The target is a thioesterase domain-containing protein from Tistrella.

Target sequence: MSATGDAEAHDIAGLDGLAQLQAYIDGGRSLSPIAETLGFRLARIEAGEAEIVAEPGPHVLNGMGVAHGGYMATLLDAAVACAIHSLMPAGVGSTTVELKVNMVRALPVTVSPVRAIGRAIHTGRMLGTAEGRLIGPDGTLYAHATTTCAVLHPRK

Starting minibinder sequence: DKNIETEQWYSYDLSDHSIDITATLDKKTGIANLKIEYKGESYYMKYSLKEFMANRISIIQQAVQFIYSLQ

This is the structural model for those sequences.
Amino acid sequence: MSATGDAEAHDIAGLDGLAQLQAYIDGGRSLSPIAETLGFRLARIEAGEAEIVAEPGPHVLNGMGVAHGGYMATLLDAAVACAIHSLMPAGVGSTTVELKVNMVRALPVTVSPVRAIGRAIHTGRMLGTAEGRLIGPDGTLYAHATTTCAVLHPRK
Amino acid sequence: DKNIETEQWYSYDLSDHSIDITATLDKKTGIANLKIEYKGESYYMKYSLKEFMANRISIIQQAVQFIYSLQ
């Protein structure tokens, strides 16, 4: 998953990944169309750490009346991808090539807000890796994830 | 040639093999041709130029994801 959208990045294209993500927060901009559709946002970014916040509602329920596993996976994917992107130099991108999510508790819509906290483990020339946790307001863990992102380098 | 522009990116698989991506943007035909070179093989994808320019980064990311799907 890309941390930022292609079309909305022109005014910040020269910034490194941390500055790009901070500009999204400062400007109140949605990270991407899926963030708008599912109703989540980047609330905090630091070098190697990201916090996604969301308020689950009827729009993300599965057939059993709790949050869809794909919704939880999407929040975690955004958190871990942003954590890795925050460590990318200007012009360097990343793309998710592996995401594993363990959903350890059903998430009722009464649990709100939820936070997906991503933390980079490693970034290098070839790969970035990160881990994430999806927690409720009282700190209860609902899911956790690990990711590998391929680093994408432009050539002249 | 003024009608042809080339953009290039590279990445790696988990075993440090390079993934080399070349986009050839043809203003005369309105077509963007993407060539992915990986482990001695070539993979080709075609987009309208309009679609490529609107989705450039996402298309390159998907090309890398495609190579990873071969593993």
């Amino acid at each position: 998953m890309s941390a930022t959208g292609d079309a909305e990045a022109h005014d910040i294209a020269g910034l490194d990944g941390l500055a790009q993500l901070q500009a999204y927060i400062d400007g109140g901009r949605s990270l991407s169309p899926i963030a708008e559709t599912l109703g989540f946002r980047l609330a905090r970014i630091e070098a190697g750490e990201a916090e996604i916040v969301a308020e689950p509602g009827p729009h993300v329920l599965n057939g059993m009346g709790v949050a869809h596993g794909g919704y939880m996976a999407t929040l975690l994917d955004a958190a871990v991808a942003c954590a890795i992107h925050s460590l990318m130099p200007a012009g360097v991108g990343s793309t998710t090539v592996e995401l594993k999510v363990n959903m350890v508790r059903a998430l009722p819509v009464t649990v709100s807000p939820v936070r997906a906290i991503g933390r980079a483990i490693h970034t290098g020339r070839m790969l970035g890796t990160a881990e994430g946790r999806l927690i409720g307001p009282d700190g209860t863990l609902y899911a956790h994830a690990t990711t590998t992102c391929a680093v994408l380098h432009p050539r002249k | 040639d003024k009608n042809i522009e080339t953009e290039q990116w590279y990445s790696y698989d988990l075993s440090d093999h390079s993934i080399d991506i070349t986009a050839t943007l043809d203003k005369k035909t309105g077509i963007a041709n993407l060539k992915i070179e990986y482990k001695g093989e070539s993979y080709y994808m075609k987009y309208s130029l309009k679609e490529f320019m609107a989705n450039r980064i996402s298309i390159i990311q998907q090309a890398v994801q495609f190579i990873y799907s071969l593993q």

All the structures and binding effects below come from computation, and none has been measured.

## Step 1: positions 12, 46 and 61

Calculations indicate that Y to E at position 12, K to E at position 46 and Q to K at position 61 together disfavor complex formation. The starting design remains the template, the best design so far on which each step builds.

Binder Y12 hydrogen-bonds to target R125 and lies against R125 and M126. Binder Q61 bonds to the backbone of target S94 and leans on T95, while binder K46 has no stable contact. The variant cannot be placed reliably, and no single replacement can be blamed.

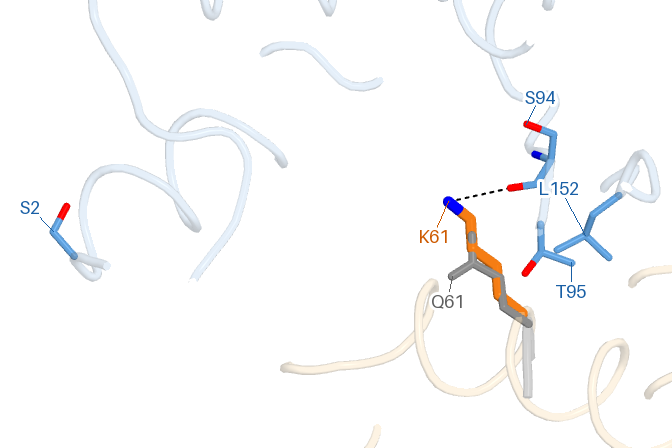
Q to K at position 61, with the old side chain gray, the new one orange, and target S2, S94, T95 and L152 blue. Each close-up shows one of several predicted models, with close polar atoms joined by dashes; the text goes by what most predictions agree on, which may be fewer bonds.

## Step 2: positions 9, 57 and 58

With W to I at position 9, I to R at position 57 and S to K at position 58, the predicted hold on the target is far looser than the template's. W9, on the binder's first strand, covers target L152, H153 and P154. On the binder's helix, I57 makes a backbone hydrogen bond to target D6, which binder S58 only grazes. No dependable pose emerges, though losing the broad indole ring is a plausible cost.

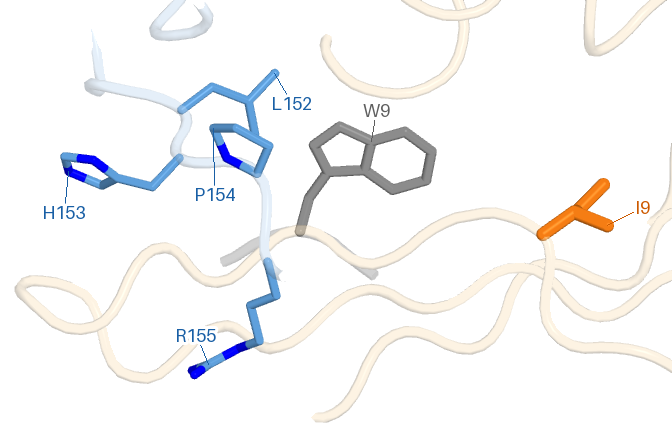
W to I at position 9, overlaid on the earlier pose beside target L152, H153, P154 and R155.

## Step 3: position 9

Once W to L at position 9 is introduced alone, the design is predicted to become a much weaker binder. Its placement is uncertain, but leucine presumably cannot span target L152 through P154 as tryptophan does. Being hydrophobic does not seem to be enough here, and W9 stays.

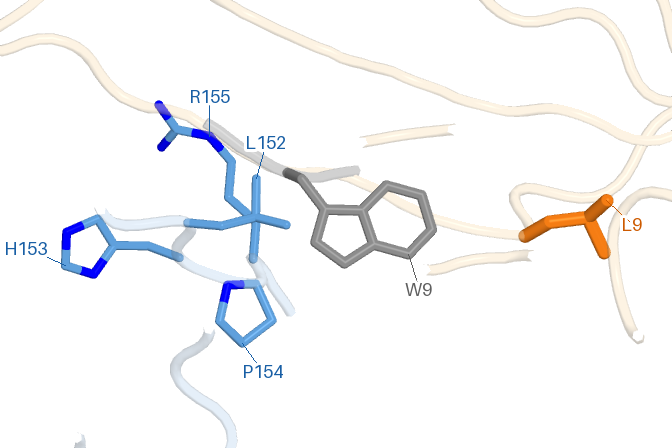
W to L at position 9, overlaid on the earlier pose beside target L152, H153, P154 and R155.

## Step 4: positions 58, 64 and 68

For S to R at position 58, V to W at position 64 and Y to M at position 68, we'd expect much weaker binding than the template's. All lie on the helix, where V64 rests on target T95 and Y68 on target V97 and A150. Tryptophan may crowd the target's strand while methionine gives up a flat packing surface, but there is no trustworthy pose to check either idea.

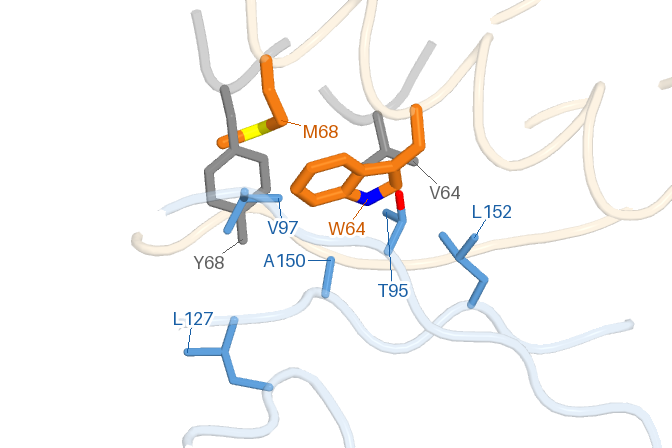
V to W at position 64 and Y to M at position 68, near target T95, V97 and A150.

## Step 5: positions 10, 55 and 68

With Y to Q at position 10, N to S at position 55 and Y to F at position 68, predicted recognition of the target is poorer. Binder Y10 pairs backbone to backbone with target H153 and lies against H153 and R155, whereas binder N55 only brushes target D6. The lost ring at 10 or the lost hydroxyl at 68 could matter, but the modelled complex is too uncertain to tell.

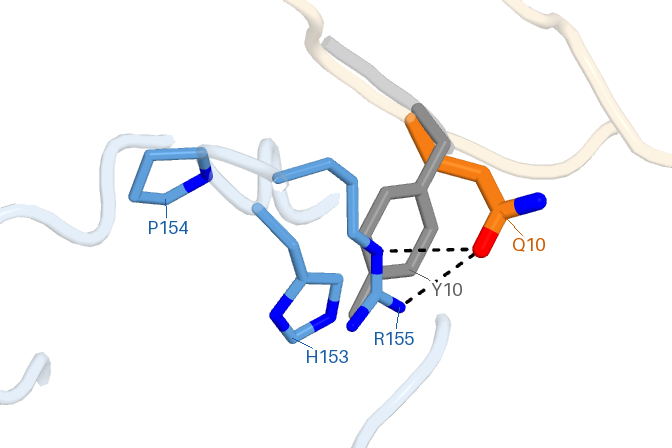
Y to Q at position 10, near target H153, P154 and R155.

## Step 6: position 11

According to the calculations, S to Y at position 11 strongly disfavors complex formation. The binder's serine hydrogen-bonds to the backbone of target V151. The variant finds no convincing pose, and a likely reason is that tyrosine carries its hydroxyl too far out to keep that bond, while adding bulk where the chains run close.

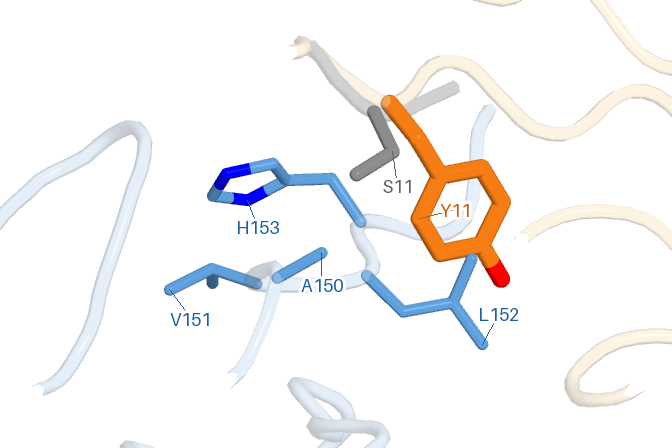
S to Y at position 11, overlaid on the earlier pose beside target A150, V151, L152 and H153.

## Step 7: positions 10, 11 and 55

Judged against the template, a variant with Y to E at position 10, S to Y at position 11 and N to Y at position 55 has a far looser predicted hold. Its contacts cannot be assigned. Tyrosine at 11 is very costly alone, so this says little about giving up binder Y10's packing against target H153 and R155.

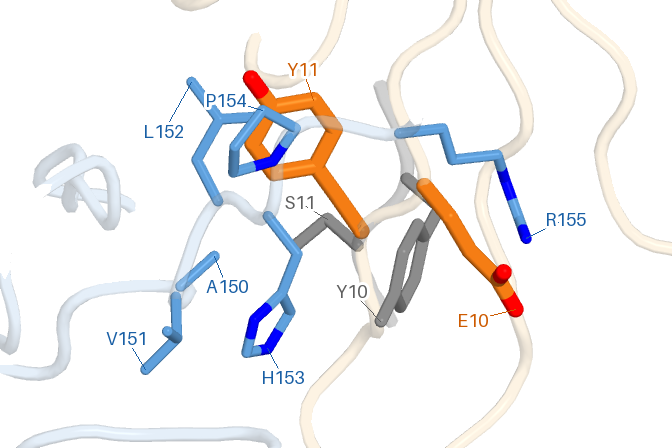
Y to E at position 10 and S to Y at position 11, overlaid on the earlier pose along target A150 through R155.

## Step 8: position 64

Once V to M at position 64 is made, the modelled binding becomes weaker. Valine is compact and sits directly against target T95. The longer, more flexible methionine may not fit that space as neatly, though the variant has no reliable pose to confirm it.

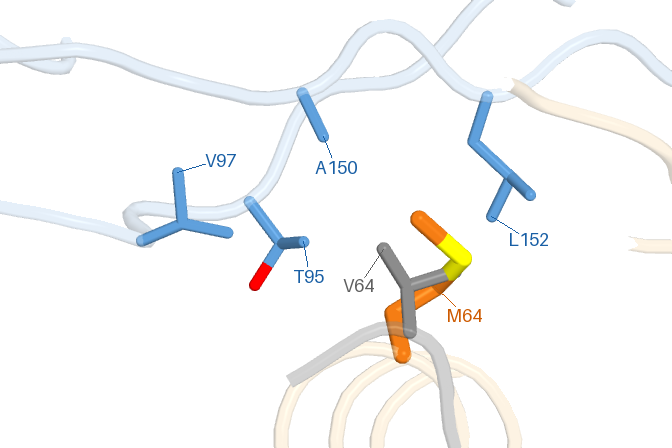
V to M at position 64, near target T95, V97, A150 and L152.

## Step 9: position 10

For Y to W at position 10, binding is expected to be weaker than the template's. The new ring's position is unresolved. Since tryptophan is also aromatic, the surface formed by target H153 and R155 may prefer tyrosine's size, or the hydroxyl may contribute something.

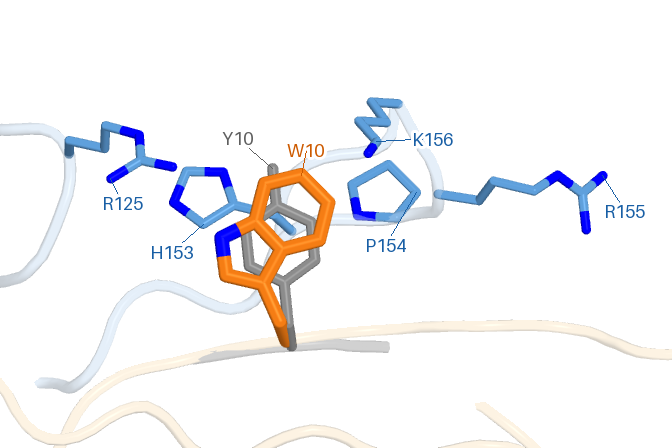
Y to W at position 10, near target R125, H153, P154 and R155.

## Step 10: position 57

With I to M at position 57, predicted recognition of the target is better, and this variant becomes the template. The backbone hydrogen bond to target D6 goes, and methionine only skims target D6 and L152. Elsewhere, binder Q61 gains a hydrogen bond to target S2, while binder W9 loses its packing against target L152. This mixed exchange does not clearly explain the gain.

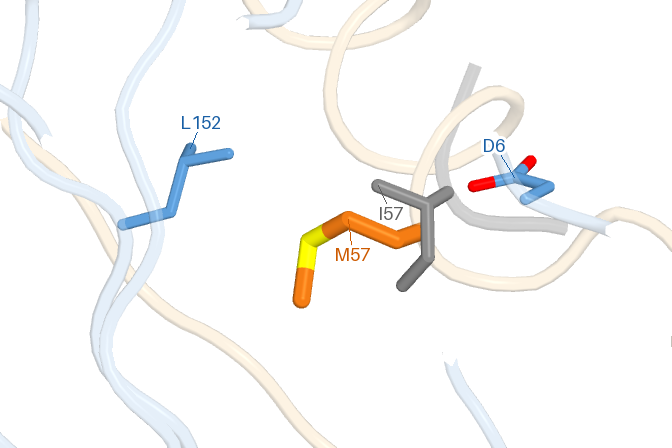
I to M at position 57, near target D6 and L152.

## Step 11: positions 58, 59 and 61

Calculations indicate that S to R at position 58, I to K at position 59 and Q to N at position 61 disfavor the complex. Binder S58 rests against target D6, which arginine hardly touches, and position 59 has no lasting contact either way.

Binder N61 still meets target T95, but lacks glutamine's hydrogen bonds to target S2 and the S94 backbone, as well as its contact with L152. The shorter reach may be the problem. Binder W9 and I60 regain packing against target L152, evidently without making up the difference.

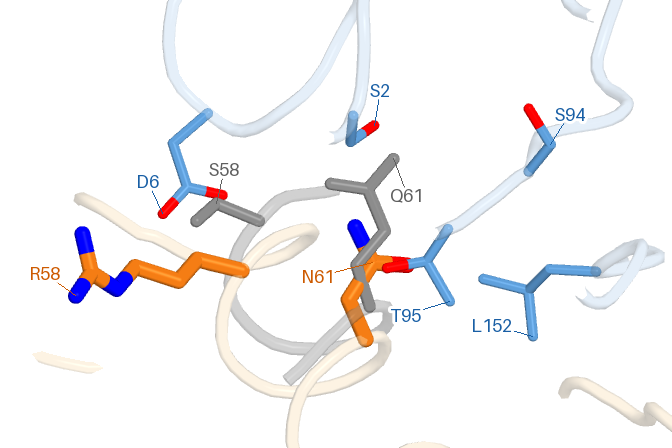
Q to N at position 61 and S to R at position 58, near target S2, D6, S94 and T95.

## Step 12: position 12

Compared with the template, Y to E at position 12 gives a far looser predicted hold. Glutamate might look like a natural partner for target R125, but no credible pose results. Tyrosine both hydrogen-bonds to that arginine and packs against it and target M126, and a negative charge apparently cannot stand in for the ring.

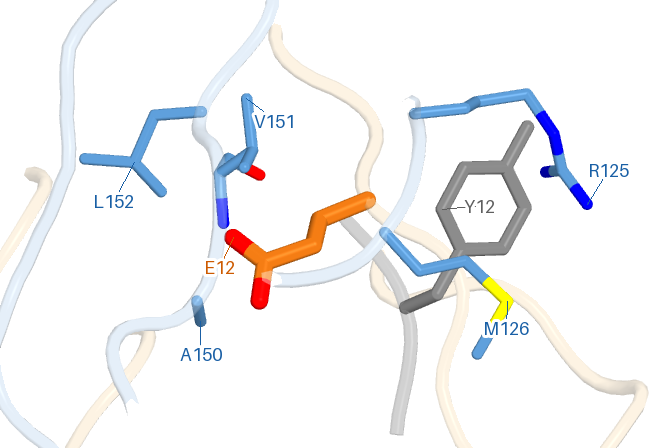
Y to E at position 12, overlaid on the earlier pose near target R125 and M126.

## Step 13: position 60

Once I to A at position 60 is introduced, the design is predicted to bind more tightly, and it becomes the template. With M57 present, binder I60 has no steady target contact, and alanine only grazes target L152.

The changes lie around it: binder W9 and S11 now pack against target L152, and binder M57 against target G93, while binder Q61 and V64 let go of L152. Trimming the side chain may allow the binder's strand to settle closer.

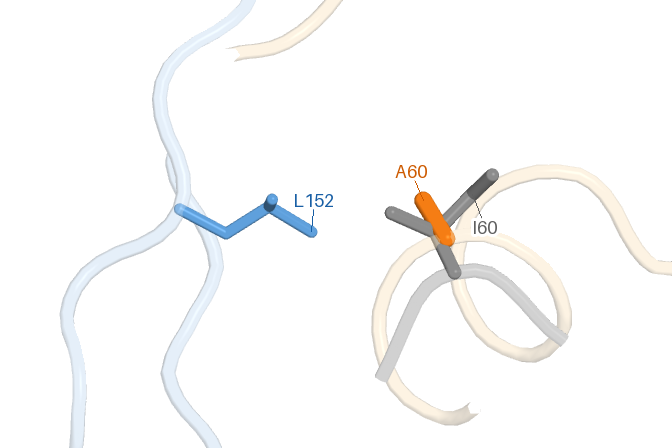
I to A at position 60, beside target L152.

## Step 14: position 16

For D to G at position 16, we'd expect stronger binding than the template's, so glycine is carried forward. The aspartate, on the binder's second strand, forms a salt bridge with target R125 and packs against M126. Glycine keeps just a faint touch on M126, so the contacts do not account for the result. It might ease backbone strain beside the binder's loop.

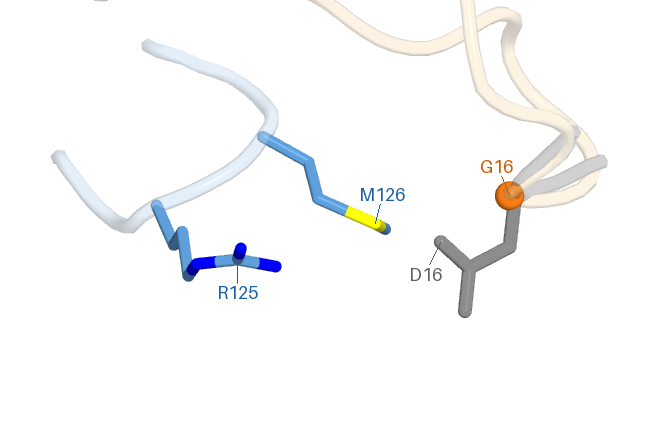
D to G at position 16, near target R125 and M126.

## Step 15: position 64

With V to K at position 64, computed recognition of the target is much poorer. Valine's contact with target T95 gives way to an ill-defined complex. Like methionine, lysine is probably too long, and partly burying its charge could add a further penalty.

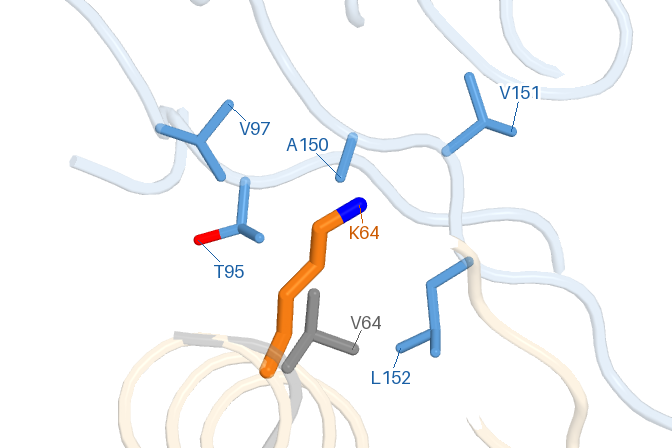
V to K at position 64, overlaid on the earlier pose near target T95, V97, A150 and L152.

## Step 16: position 68

The calculations suggest that Y to L at position 68 disfavors complex formation. Tyrosine spans target V97 and A150, whereas leucine reaches only V97. A broad ring seems better suited to covering these small hydrophobic side chains, and Y68 stays.

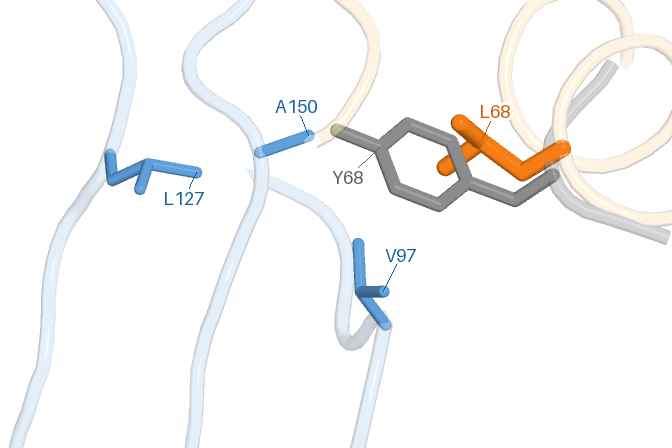
Y to L at position 68, near target V97, L127 and A150.

## Step 17: positions 8, 11 and 21

Against the template, Q to E at position 8, S to W at position 11 and I to W at position 21 give a far looser modelled hold. Binder E8 keeps the backbone pairing and packing with target R155, and position 21 loses a marginal touch on target L152.

Binder W11 still meets L152 but drops the bond to the target's V151 backbone. The pose shifts, and the helix loses M57's packing against target G93, Q61's bond to target S94 and Q65's bond to target T95. Bulk at 11 is the natural suspect given step 6, although it is not isolated here.

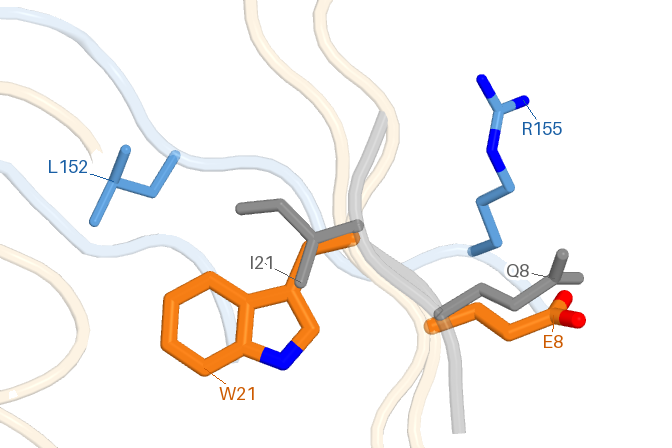
Q to E at position 8 and I to W at position 21, near target L152 and R155.

## Step 18: positions 12, 18 and 61

Once Y to H at position 12, S to E at position 18 and Q to K at position 61 are introduced, predicted binding becomes tighter, and all are kept. Binder H12 loses tyrosine's bond to target R125 but keeps a ring against M126. Position 18, previously without a steady contact, gains a salt bridge to target R155.

Binder K61 trades the bond to target S2 for a salt bridge with target E8, retaining the S94 and T95 contacts, and binder M57 now packs against that glutamate too. The new charge pairs plausibly help, but credit belongs to the set, especially as K61 also appears in the unfavorable step 1.

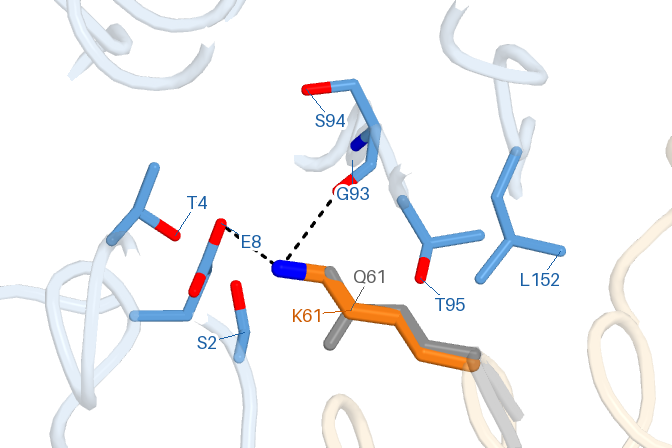
Q to K at position 61, near target S2, E8, S94 and T95.

## What the predictions favor

The best design overall comes from step 18 and is predicted to bind far better than the start. It carries H12, G16, E18, M57, A60 and K61.

Final sequence: DKNIETEQWYSHDLSGHEIDITATLDKKTGIANLKIEYKGESYYMKYSLKEFMANRMSIAKQAVQFIYSLQ

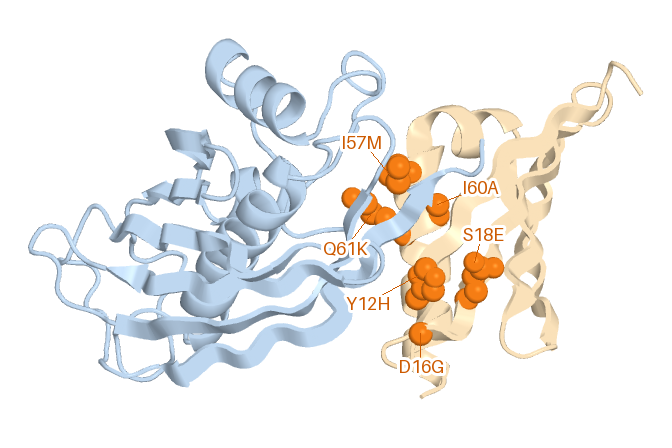
The final complex, with the target pale blue, the binder pale orange and side chains that differ from the start as orange spheres.

The predictions favor a binder strand that pairs with target R155 and H153 through the backbone at positions 8 and 10. Along it they prefer tryptophan at 9 over target L152 through P154, tyrosine at 10 (which also bonds to target R125 in the final model), and a small hydrogen-bonding serine at 11. A ring at 12 covers target M126, and binder L14 rests on target L127.

On the helix, they favor compact valine at 64, glutamine at 65 bonding to target T95 and the T96 backbone, and tyrosine at 68 across target V97 and A150. Position 61 seems to need a polar side chain long enough to reach the target's S94 backbone. Methionine at 57, alanine at 60 and glycine at 16 each improve predicted binding, for less certain reasons. The best model also pairs binder E18 and D20 with target R155, and binder K61 with target E8.

The predictions argue against shrinking the aromatics at 9 or 68, enlarging the residues at 10 or 11, placing glutamate at 12, and putting a long or charged side chain at 64.